# Substitutions in a nanobody designed against an ATP-dependent DNA ligase

The target is the ATP-dependent DNA ligase of *Kibdelosporangium phytohabitans*.

Target sequence: MVHSGSVDRPAFVLHDHRKPRPHFDLRLEEDGVLRSWAVPRGMPEQGENRLAVPVPDHDLDHLTYEDADKSIADIGWWEEHDRTERRMLFTLHGRQGAVRYALIHTGPDWLLRRTRQQP

Starting nanobody, numbered sequentially along the chain: QVQLVETGGGLVQAGGSLRLSCAASGRTSNIITMAWFRQAPGTEREFVALIILDIKTYYADSVKGRFVISRDNDKNMAYLQMNSLKSEDTAIYYCGALKAGRFTAVPPPSKIDYWGQGTQVTVSS

Predicted structure:
Amino acid sequence: MVHSGSVDRPAFVLHDHRKPRPHFDLRLEEDGVLRSWAVPRGMPEQGENRLAVPVPDHDLDHLTYEDADKSIADIGWWEEHDRTERRMLFTLHGRQGAVRYALIHTGPDWLLRRTRQQP
Amino acid sequence: QVQLVETGGGLVQAGGSLRLSCAASGRTSNIITMAWFRQAPGTEREFVALIILDIKTYYADSVKGRFVISRDNDKNMAYLQMNSLKSEDTAIYYCGALKAGRFTAVPPPSKIDYWGQGTQVTVSS
Repeated sequence: MVHSGSVDRPAFVLHDHRKPRPHFDLRLEEDGVLRSWAVPRGMPEQGENRLAVPVPDHDLDHLTYEDADKSIADIGWWEEHDRTERRMLFTLHGRQGAVRYALIHTGPDWLLRRTRQQP
Repeated sequence: QVQLVETGGGLVQAGGSLRLSCAASGRTSNIITMAWFRQAPGTEREFVALIILDIKTYYADSVKGRFVISRDNDKNMAYLQMNSLKSEDTAIYYCGALKAGRFTAVPPPSKIDYWGQGTQVTVSS
């Protein structure tokens, strides 16, 4: 057991990444890796849909990673509320509080939406 | 600057328990990870456990199941509960703290941003 008796929650990190062009990377811990999407226009505001492009998984050591071109915009834990083959509803618990989103697979890429109903 | 002060070390019989505390003071808001390392005479400082925020923990294989790291962010404290102590756990235990940066999930000592002075743990048979 990696951690006895304590809550070990699935982590997330939002990276502000400047190469090759400015974008955000949303990374969610699942199954021992960081599942990742590039969000070229940044995280959506209420009711918005933003393109989310799936990118290769990262090792968990990327959770706290920064360099000159990549910084942590937010970090914390996440929880899944609902999942189908096409949609996942989840909440990010970050530095400024909890925000609920949906990732929606509508074609070759995904949409990331900040839901109107928030926790 | 961040200052780290360890307490709770001492002499204990094999099979016993100790709880180490690390108090952080100063500009602590940028500290993402707190960690414990240890060093026995004639050896290099080795990783024991770390905690990222209060959500993810990692342990060296030699202490898994016996040691528990925890953190109280409101009090700027990290703790190491050490159970089922063995003579090989004898060492100086150091608290470390890290900001975000270029490191793996288990950073080498050279990547630790702040160190405490250390506290001696001696396990007698």

All structures and binding effects described here are computed, not measured.

## Ile52 to Thr

It would seem that Ile52 to Thr leaves predicted affinity for the target far lower. In the starting design, Ile52 of CDR2 rests against the target's helical residues Leu63 and Thr64, whereas the mutant cannot be placed with confidence. Threonine keeps the branched shape but is smaller and more polar, which suggests that this site needs nonpolar bulk. The starting design remains the running best.

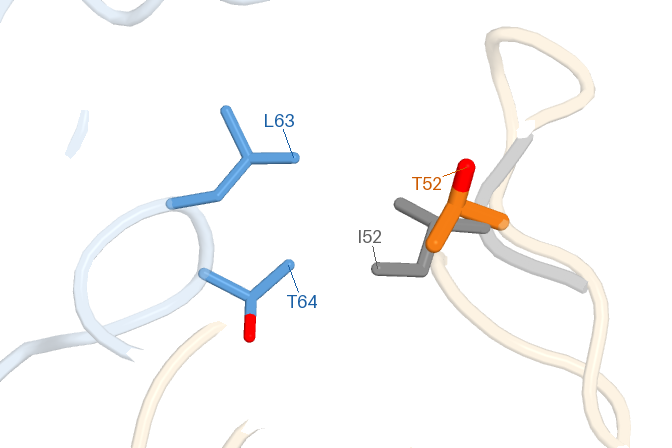
Ile52 (gray) to Thr (orange), overlaid on the earlier pose, with target Leu63 and Thr64 in blue. The close-ups each come from a single predicted structure, whose polar contacts are dashed; the text follows the consensus of the predictions, so the two can differ.

## Asp54 to Tyr

For the Asp54 to Tyr mutant, the predicted affinity holds steady. Asp54 in CDR2 has no persistent contact with the target, and tyrosine only grazes target Arg9 and Trp77. The ring probably buries too little surface to matter, and the substitution is not kept.

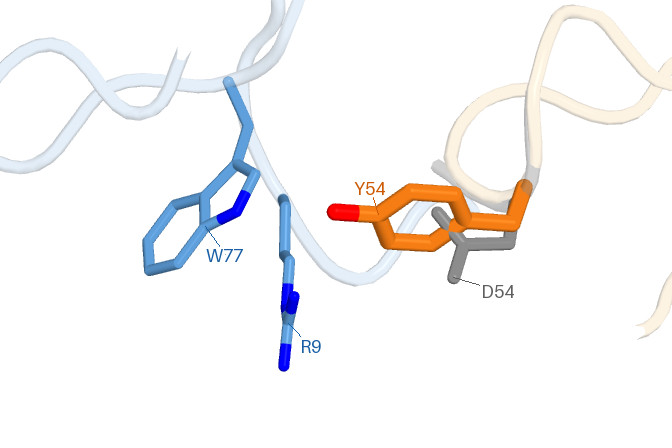
Asp54 to Tyr, with target Arg9 and Trp77.

## Tyr59 to Lys and Gly101 to Glu

The form carrying Tyr59 to Lys and Gly101 to Glu is predicted to perform far worse than the running best. Tyr59 in CDR2 only brushes target Val2 and His3, while Gly101 in CDR3 shares a main-chain hydrogen bond with target Thr64. The mutant has no reliable binding mode and is dropped. A side chain at position 101 may obstruct the close approach of the backbones, although the two substitutions are not separated.

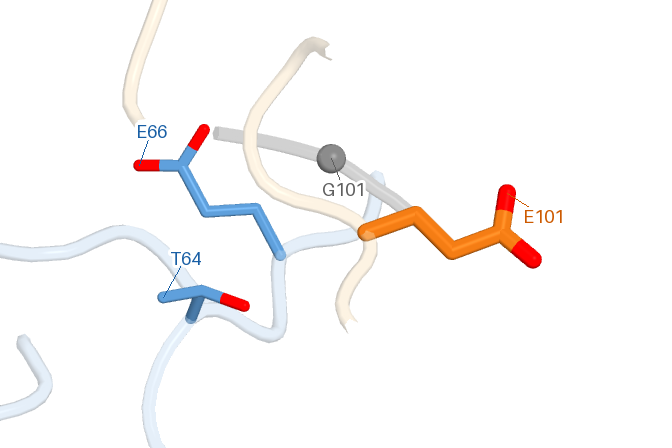
Gly101 to Glu, with target Thr64 and Glu66.

## Ile55 to Glu, Thr57 to Met and Tyr59 to Phe

Together, Ile55 to Glu, Thr57 to Met and Tyr59 to Phe appear to leave computed affinity far lower. Of these CDR2 residues, only Ile55 is well engaged beforehand, lying against target Ala11, Gly76 and Trp77. Thr57 has no stable partner and Tyr59 is peripheral. A carboxylate on that largely nonpolar patch could explain the loss, but the mutant's placement is uncertain and any of the three may contribute. None is retained.

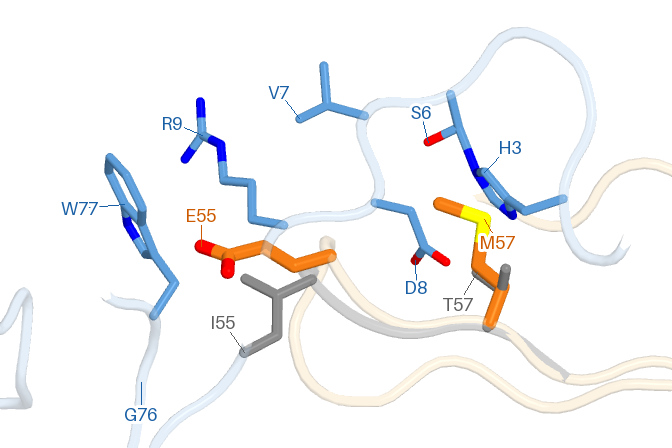
Ile55 to Glu and Thr57 to Met, overlaid on the earlier pose, with target residues including Asp8, Arg9, Gly76 and Trp77.

## Ile32 to His and Ile52 to Ser

With Ile32 to His and Ile52 to Ser, the modelled affinity declines sharply. Ile32 in CDR1 and Ile52 in CDR2 both lean on target Thr64, and Ile52 also meets target Leu63. Polar replacements yield no dependable complex and are discarded. The result resembles that of threonine at position 52, consistent with a need for hydrophobic cover over this helix.

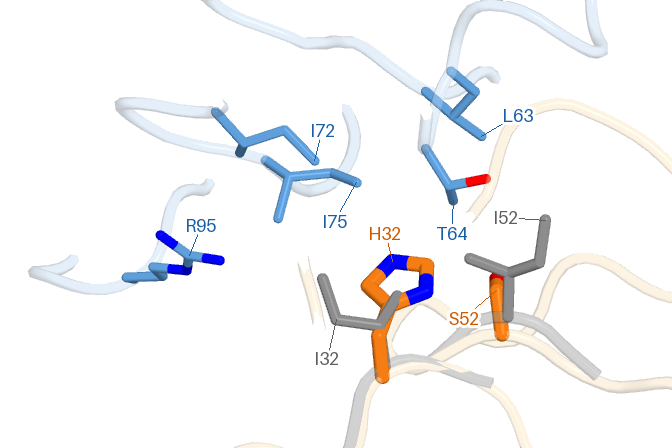
Ile32 to His and Ile52 to Ser, overlaid on the earlier pose, with target residues including Leu63, Thr64 and Ile75.

## Ala100 to Pro and Gly101 to Pro

Against the target, the form with Ala100 to Pro and Gly101 to Pro is expected to perform far worse than the running best. In CDR3, Ala100 sits against target Glu66, next to the backbone bond between Gly101 and target Thr64. The double mutant finds no convincing orientation and is set aside. Proline lacks an amide hydrogen and restricts the backbone, which may be especially costly in place of glycine, but this pair cannot show which position is responsible.

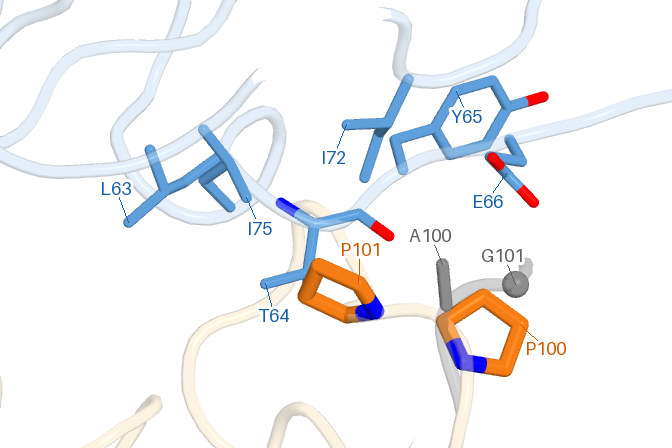
Ala100 to Pro and Gly101 to Pro, overlaid on the earlier pose, with target residues including Thr64, Tyr65 and Glu66.

## Ile32 to Lys, Tyr59 to Asp and Phe103 to Lys

It would seem that Ile32 to Lys, Tyr59 to Asp and Phe103 to Lys leave predicted affinity much lower. Ile32 and the CDR3 residue Phe103 both contact target Thr64 in the running best, with Tyr59 at the margin. No trustworthy pose emerges once all three are charged. The cost of removing water from lysines near target Thr64 is one possible cause, and the starting design stands.

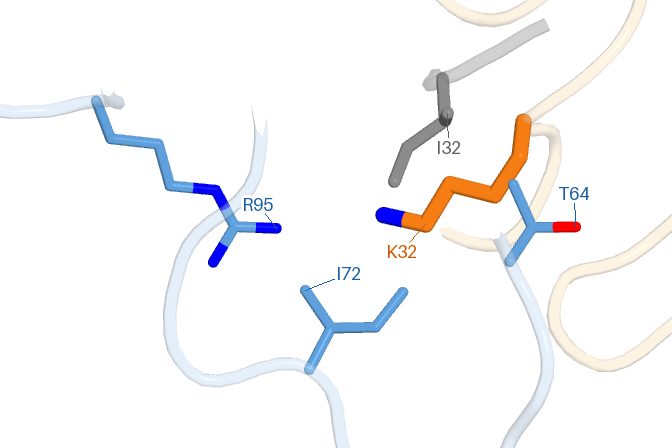
Ile32 to Lys, with target Thr64, Ile72 and Arg95.

## Leu53 to Met and Thr57 to Glu

For the mutant with Leu53 to Met and Thr57 to Glu, the computed affinity declines. Leu53 in CDR2 makes a hydrophobic contact with target Ile75, while Thr57 has no lasting contact. The mutant's contacts cannot be assigned reliably. Flexible methionine may fit less snugly, or glutamate may be repelled by nearby target Asp8. Neither is kept.

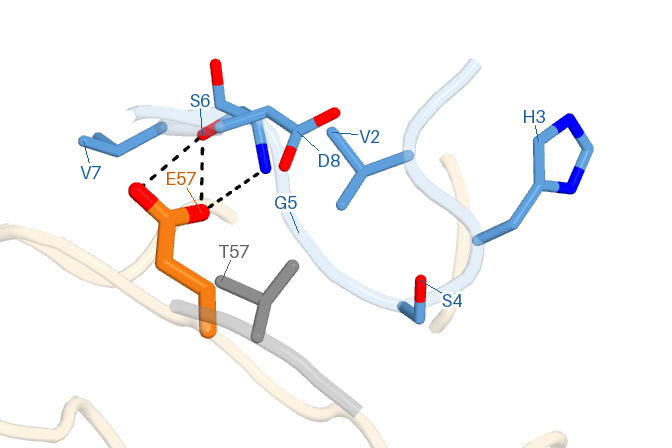
Thr57 to Glu, with the target segment from Val2 to Asp8.

## Arg102 to Glu

The Arg102 to Glu form is predicted to perform better than the running best. Arg102 in CDR3 lies against target Tyr65, and glutamate keeps that contact while adding one with target Asp67. The contacts do not readily explain the gain, since the new carboxylate sits near the like charge of Asp67 and binder Ile52 loses its contact with target Leu63 in this model. The mutant becomes the running best.

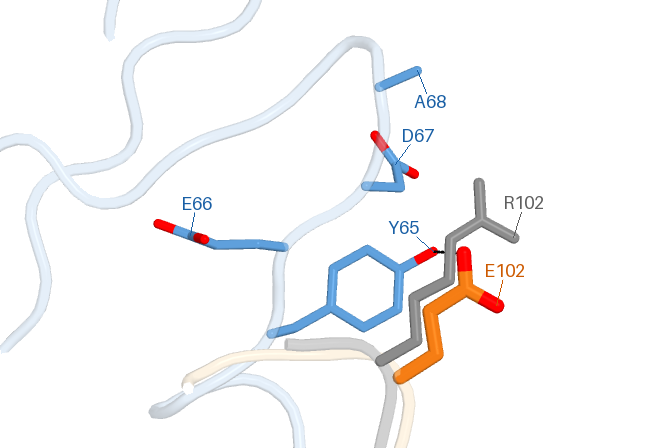
Arg102 to Glu, with target Tyr65, Glu66, Asp67 and Ala68.

## Ala100 to Pro and Ala105 to Leu

Ala100 to Pro and Ala105 to Leu, both in CDR3, appear to leave modelled affinity higher. Proline preserves alanine's contact with target Glu66 and also reaches target Ile72. Leucine settles against target Asp61, which Ala105 only skimmed, and binder Ile32 gains a contact with target Ile75. The larger nonpolar side chains probably fill space that the alanines left open, though their shares are unknown. Both are carried forward.

Because Pro100 is accommodated here, the earlier double-proline loss more likely arose from replacing Gly101 or from having two prolines in a row.

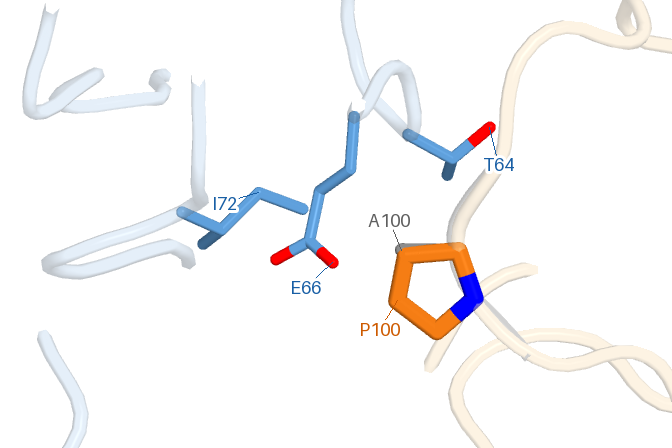
Ala100 to Pro, with target Thr64, Glu66 and Ile72.

## Ile52 to Ser and Asp54 to Val

For the mutant with Ile52 to Ser and Asp54 to Val, the predicted affinity falls steeply. In the running best, Ile52 again covers target Leu63 and Thr64, and Asp54 lightly touches target Val7. The mutant has no well-defined pose and is rejected. Position 54 tolerated tyrosine, whereas each mutant with a small polar residue at 52 fares badly, so losing isoleucine is the likelier cause.

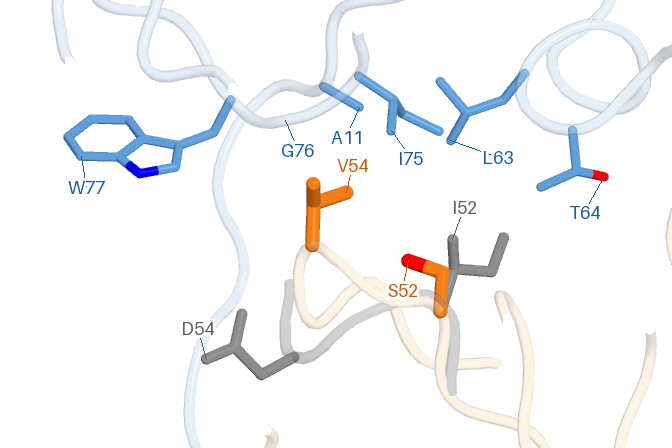
Ile52 to Ser and Asp54 to Val, overlaid on the earlier pose, with target residues including Leu63, Thr64 and Trp77.

## Asp54 to Glu, Ile55 to Leu and Pro100 to Ile

The form with Asp54 to Glu, Ile55 to Leu and Pro100 to Ile is computed to perform far worse than the running best. Asp54 is marginal, but Ile55 now adds a main-chain hydrogen bond with target Arg9 to its contacts with target Ala11, Gly76 and Trp77. Pro100 fits against target Glu66 and Ile72. The mutant cannot be positioned reliably even though each substitution preserves charge and broad polarity, suggesting that shape or loop geometry matters at one or more sites. The running best is unchanged.

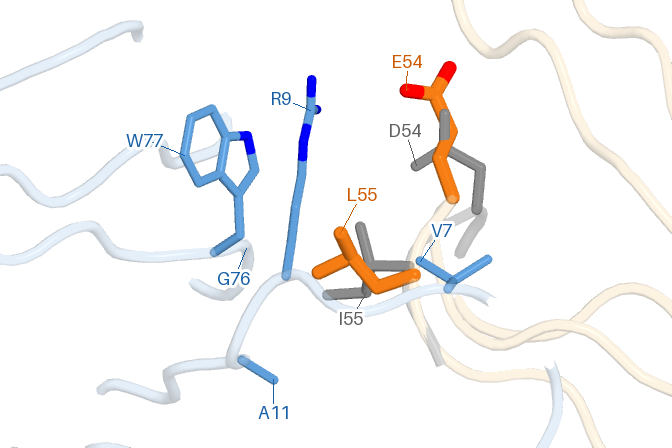
Asp54 to Glu and Ile55 to Leu, with target Val7, Arg9, Ala11, Gly76 and Trp77.

## Lys56 to Ile and Tyr58 to Arg

It would seem that Lys56 to Ile and Tyr58 to Arg leave predicted affinity far lower. In CDR2, Lys56 forms a salt bridge with target Glu29, and Tyr58 just reaches target Leu60. Isoleucine cannot form that ion pair, and arginine would bring a charge toward a hydrophobic side chain. Either could account for the absence of a credible complex, and neither is kept.

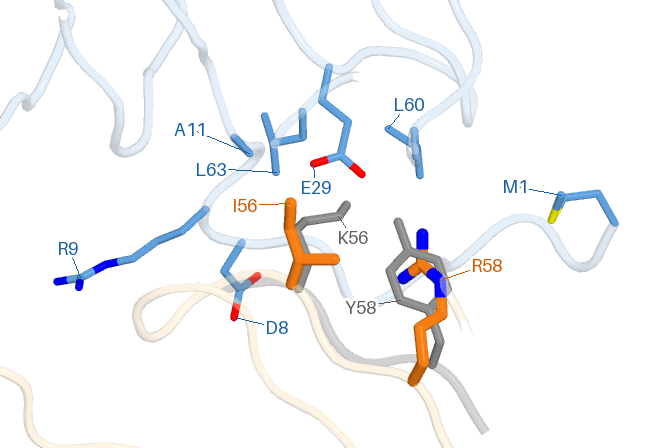
Lys56 to Ile and Tyr58 to Arg, with target residues including Ala11, Glu29 and Leu60.

## Phe103 to Tyr and Ile112 to Val

With Phe103 to Tyr and Ile112 to Val in CDR3, the computed affinity improves. Phe103 no longer has a stable target contact in the running best, and tyrosine makes only glancing contact with target Asp61 and Thr64. Position 112 does not engage the target with either side chain. Elsewhere, the backbone of binder Leu105 gains a hydrogen bond to target Asp61, so the benefit may come indirectly from how the loop sits. Both substitutions enter the running best.

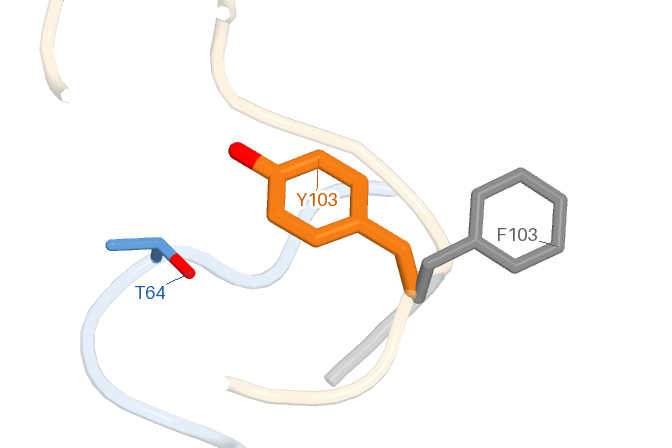
Phe103 to Tyr, with target Thr64.

## Thr33 to Ser, Thr57 to Ser and Tyr58 to Phe

Against the target, the form with Thr33 to Ser, Thr57 to Ser and Tyr58 to Phe is predicted to perform better than the running best. Position 33 in CDR1 stays in faint contact with target Thr64. Whereas Thr57 only brushed target His3, Ser57 hydrogen-bonds to target Asp8 through both backbone and side chain. Phe58 now rests firmly on target Leu60. Binder Lys56 also gains a hydrogen bond to the backbone of target Arg9 and loses its contact with target Ala11.

Removing a methyl group at 57 and a hydroxyl at 58 may let CDR2 sit closer, although no substitution is tested alone. All three are carried forward.

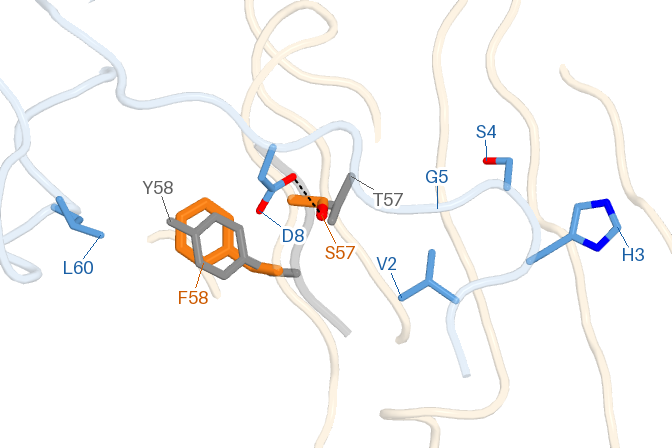
Thr57 to Ser and Tyr58 to Phe, with target residues including His3, Asp8 and Leu60.

## Pro100 to Thr

Pro100 to Thr appears to leave modelled affinity lower. Threonine retains proline's contacts with target Glu66 and Ile72 and adds a hydrogen bond to Glu66, so the contacts alone do not explain the decline. Proline may help hold CDR3 in its bound shape, and the new bond may not repay the cost of displacing water. Pro100 is retained.

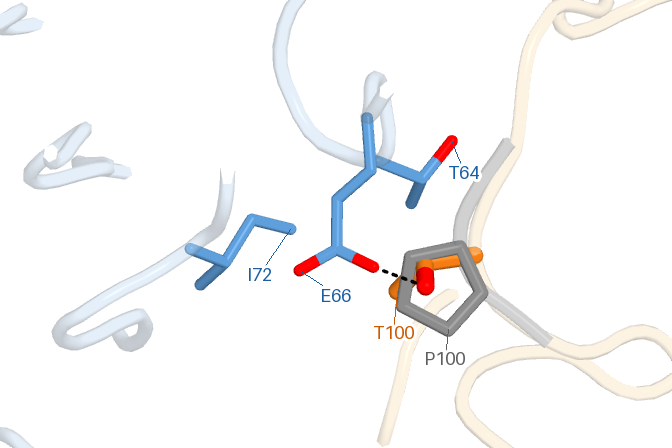
Pro100 to Thr, with target Thr64, Glu66 and Ile72.

## The combined substitutions

The best design overall carries Thr33 to Ser, Thr57 to Ser, Tyr58 to Phe, Ala100 to Pro, Arg102 to Glu, Phe103 to Tyr, Ala105 to Leu and Ile112 to Val. It is predicted to bind far better than the starting nanobody, and its interface is modelled with confidence.

Final sequence: QVQLVETGGGLVQAGGSLRLSCAASGRTSNIISMAWFRQAPGTEREFVALIILDIKSFYADSVKGRFVISRDNDKNMAYLQMNSLKSEDTAIYYCGALKPGEYTLVPPPSKVDYWGQGTQVTVSS

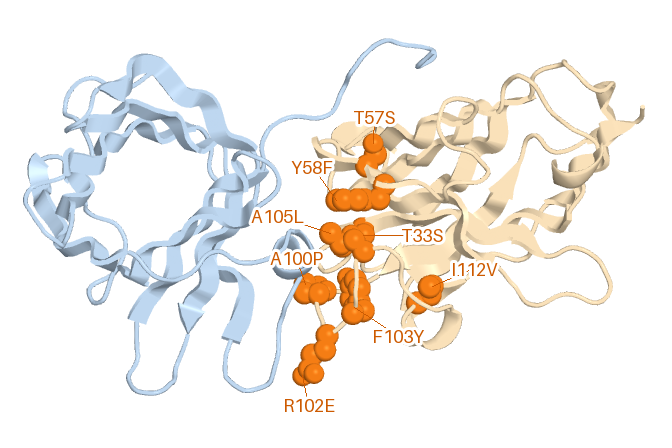
The whole final complex, with the target in pale blue, the binder in pale orange and side chains that differ from the start as orange spheres.

In CDR1 and CDR2, the predictions favor branched hydrophobic side chains: Ile32, Ile52 and Leu53 over the target patch of Leu63, Thr64 and Ile75, and Ile55 on target Ala11, Gly76 and Trp77. The evidence is most direct for Ile52, the only one of these substituted alone. Beside them, the favored arrangement has a positive Lys56 for target Glu29, a small hydrogen-bonding Ser57 for target Asp8 and a nonpolar Phe58 for target Leu60.

In CDR3, the predictions favor a rigid Pro100 against target Glu66 and Ile72, followed by Gly101, whose backbone pairs with those of target Thr64 and Glu66. Glutamate is preferred to arginine at 102 despite the acidic neighbor. Thr104 and Leu105 meet target Asp61, and the leucine also reaches target Leu60.

The predictions argue against small polar residues at binder position 52 and against exchanging Pro100 for threonine to gain a hydrogen bond. Less certainly, because the evidence comes from combined substitutions, they disfavor charges at 32, 55, 57, 58 or 103, removal of the Lys56 salt bridge, and replacement of Gly101.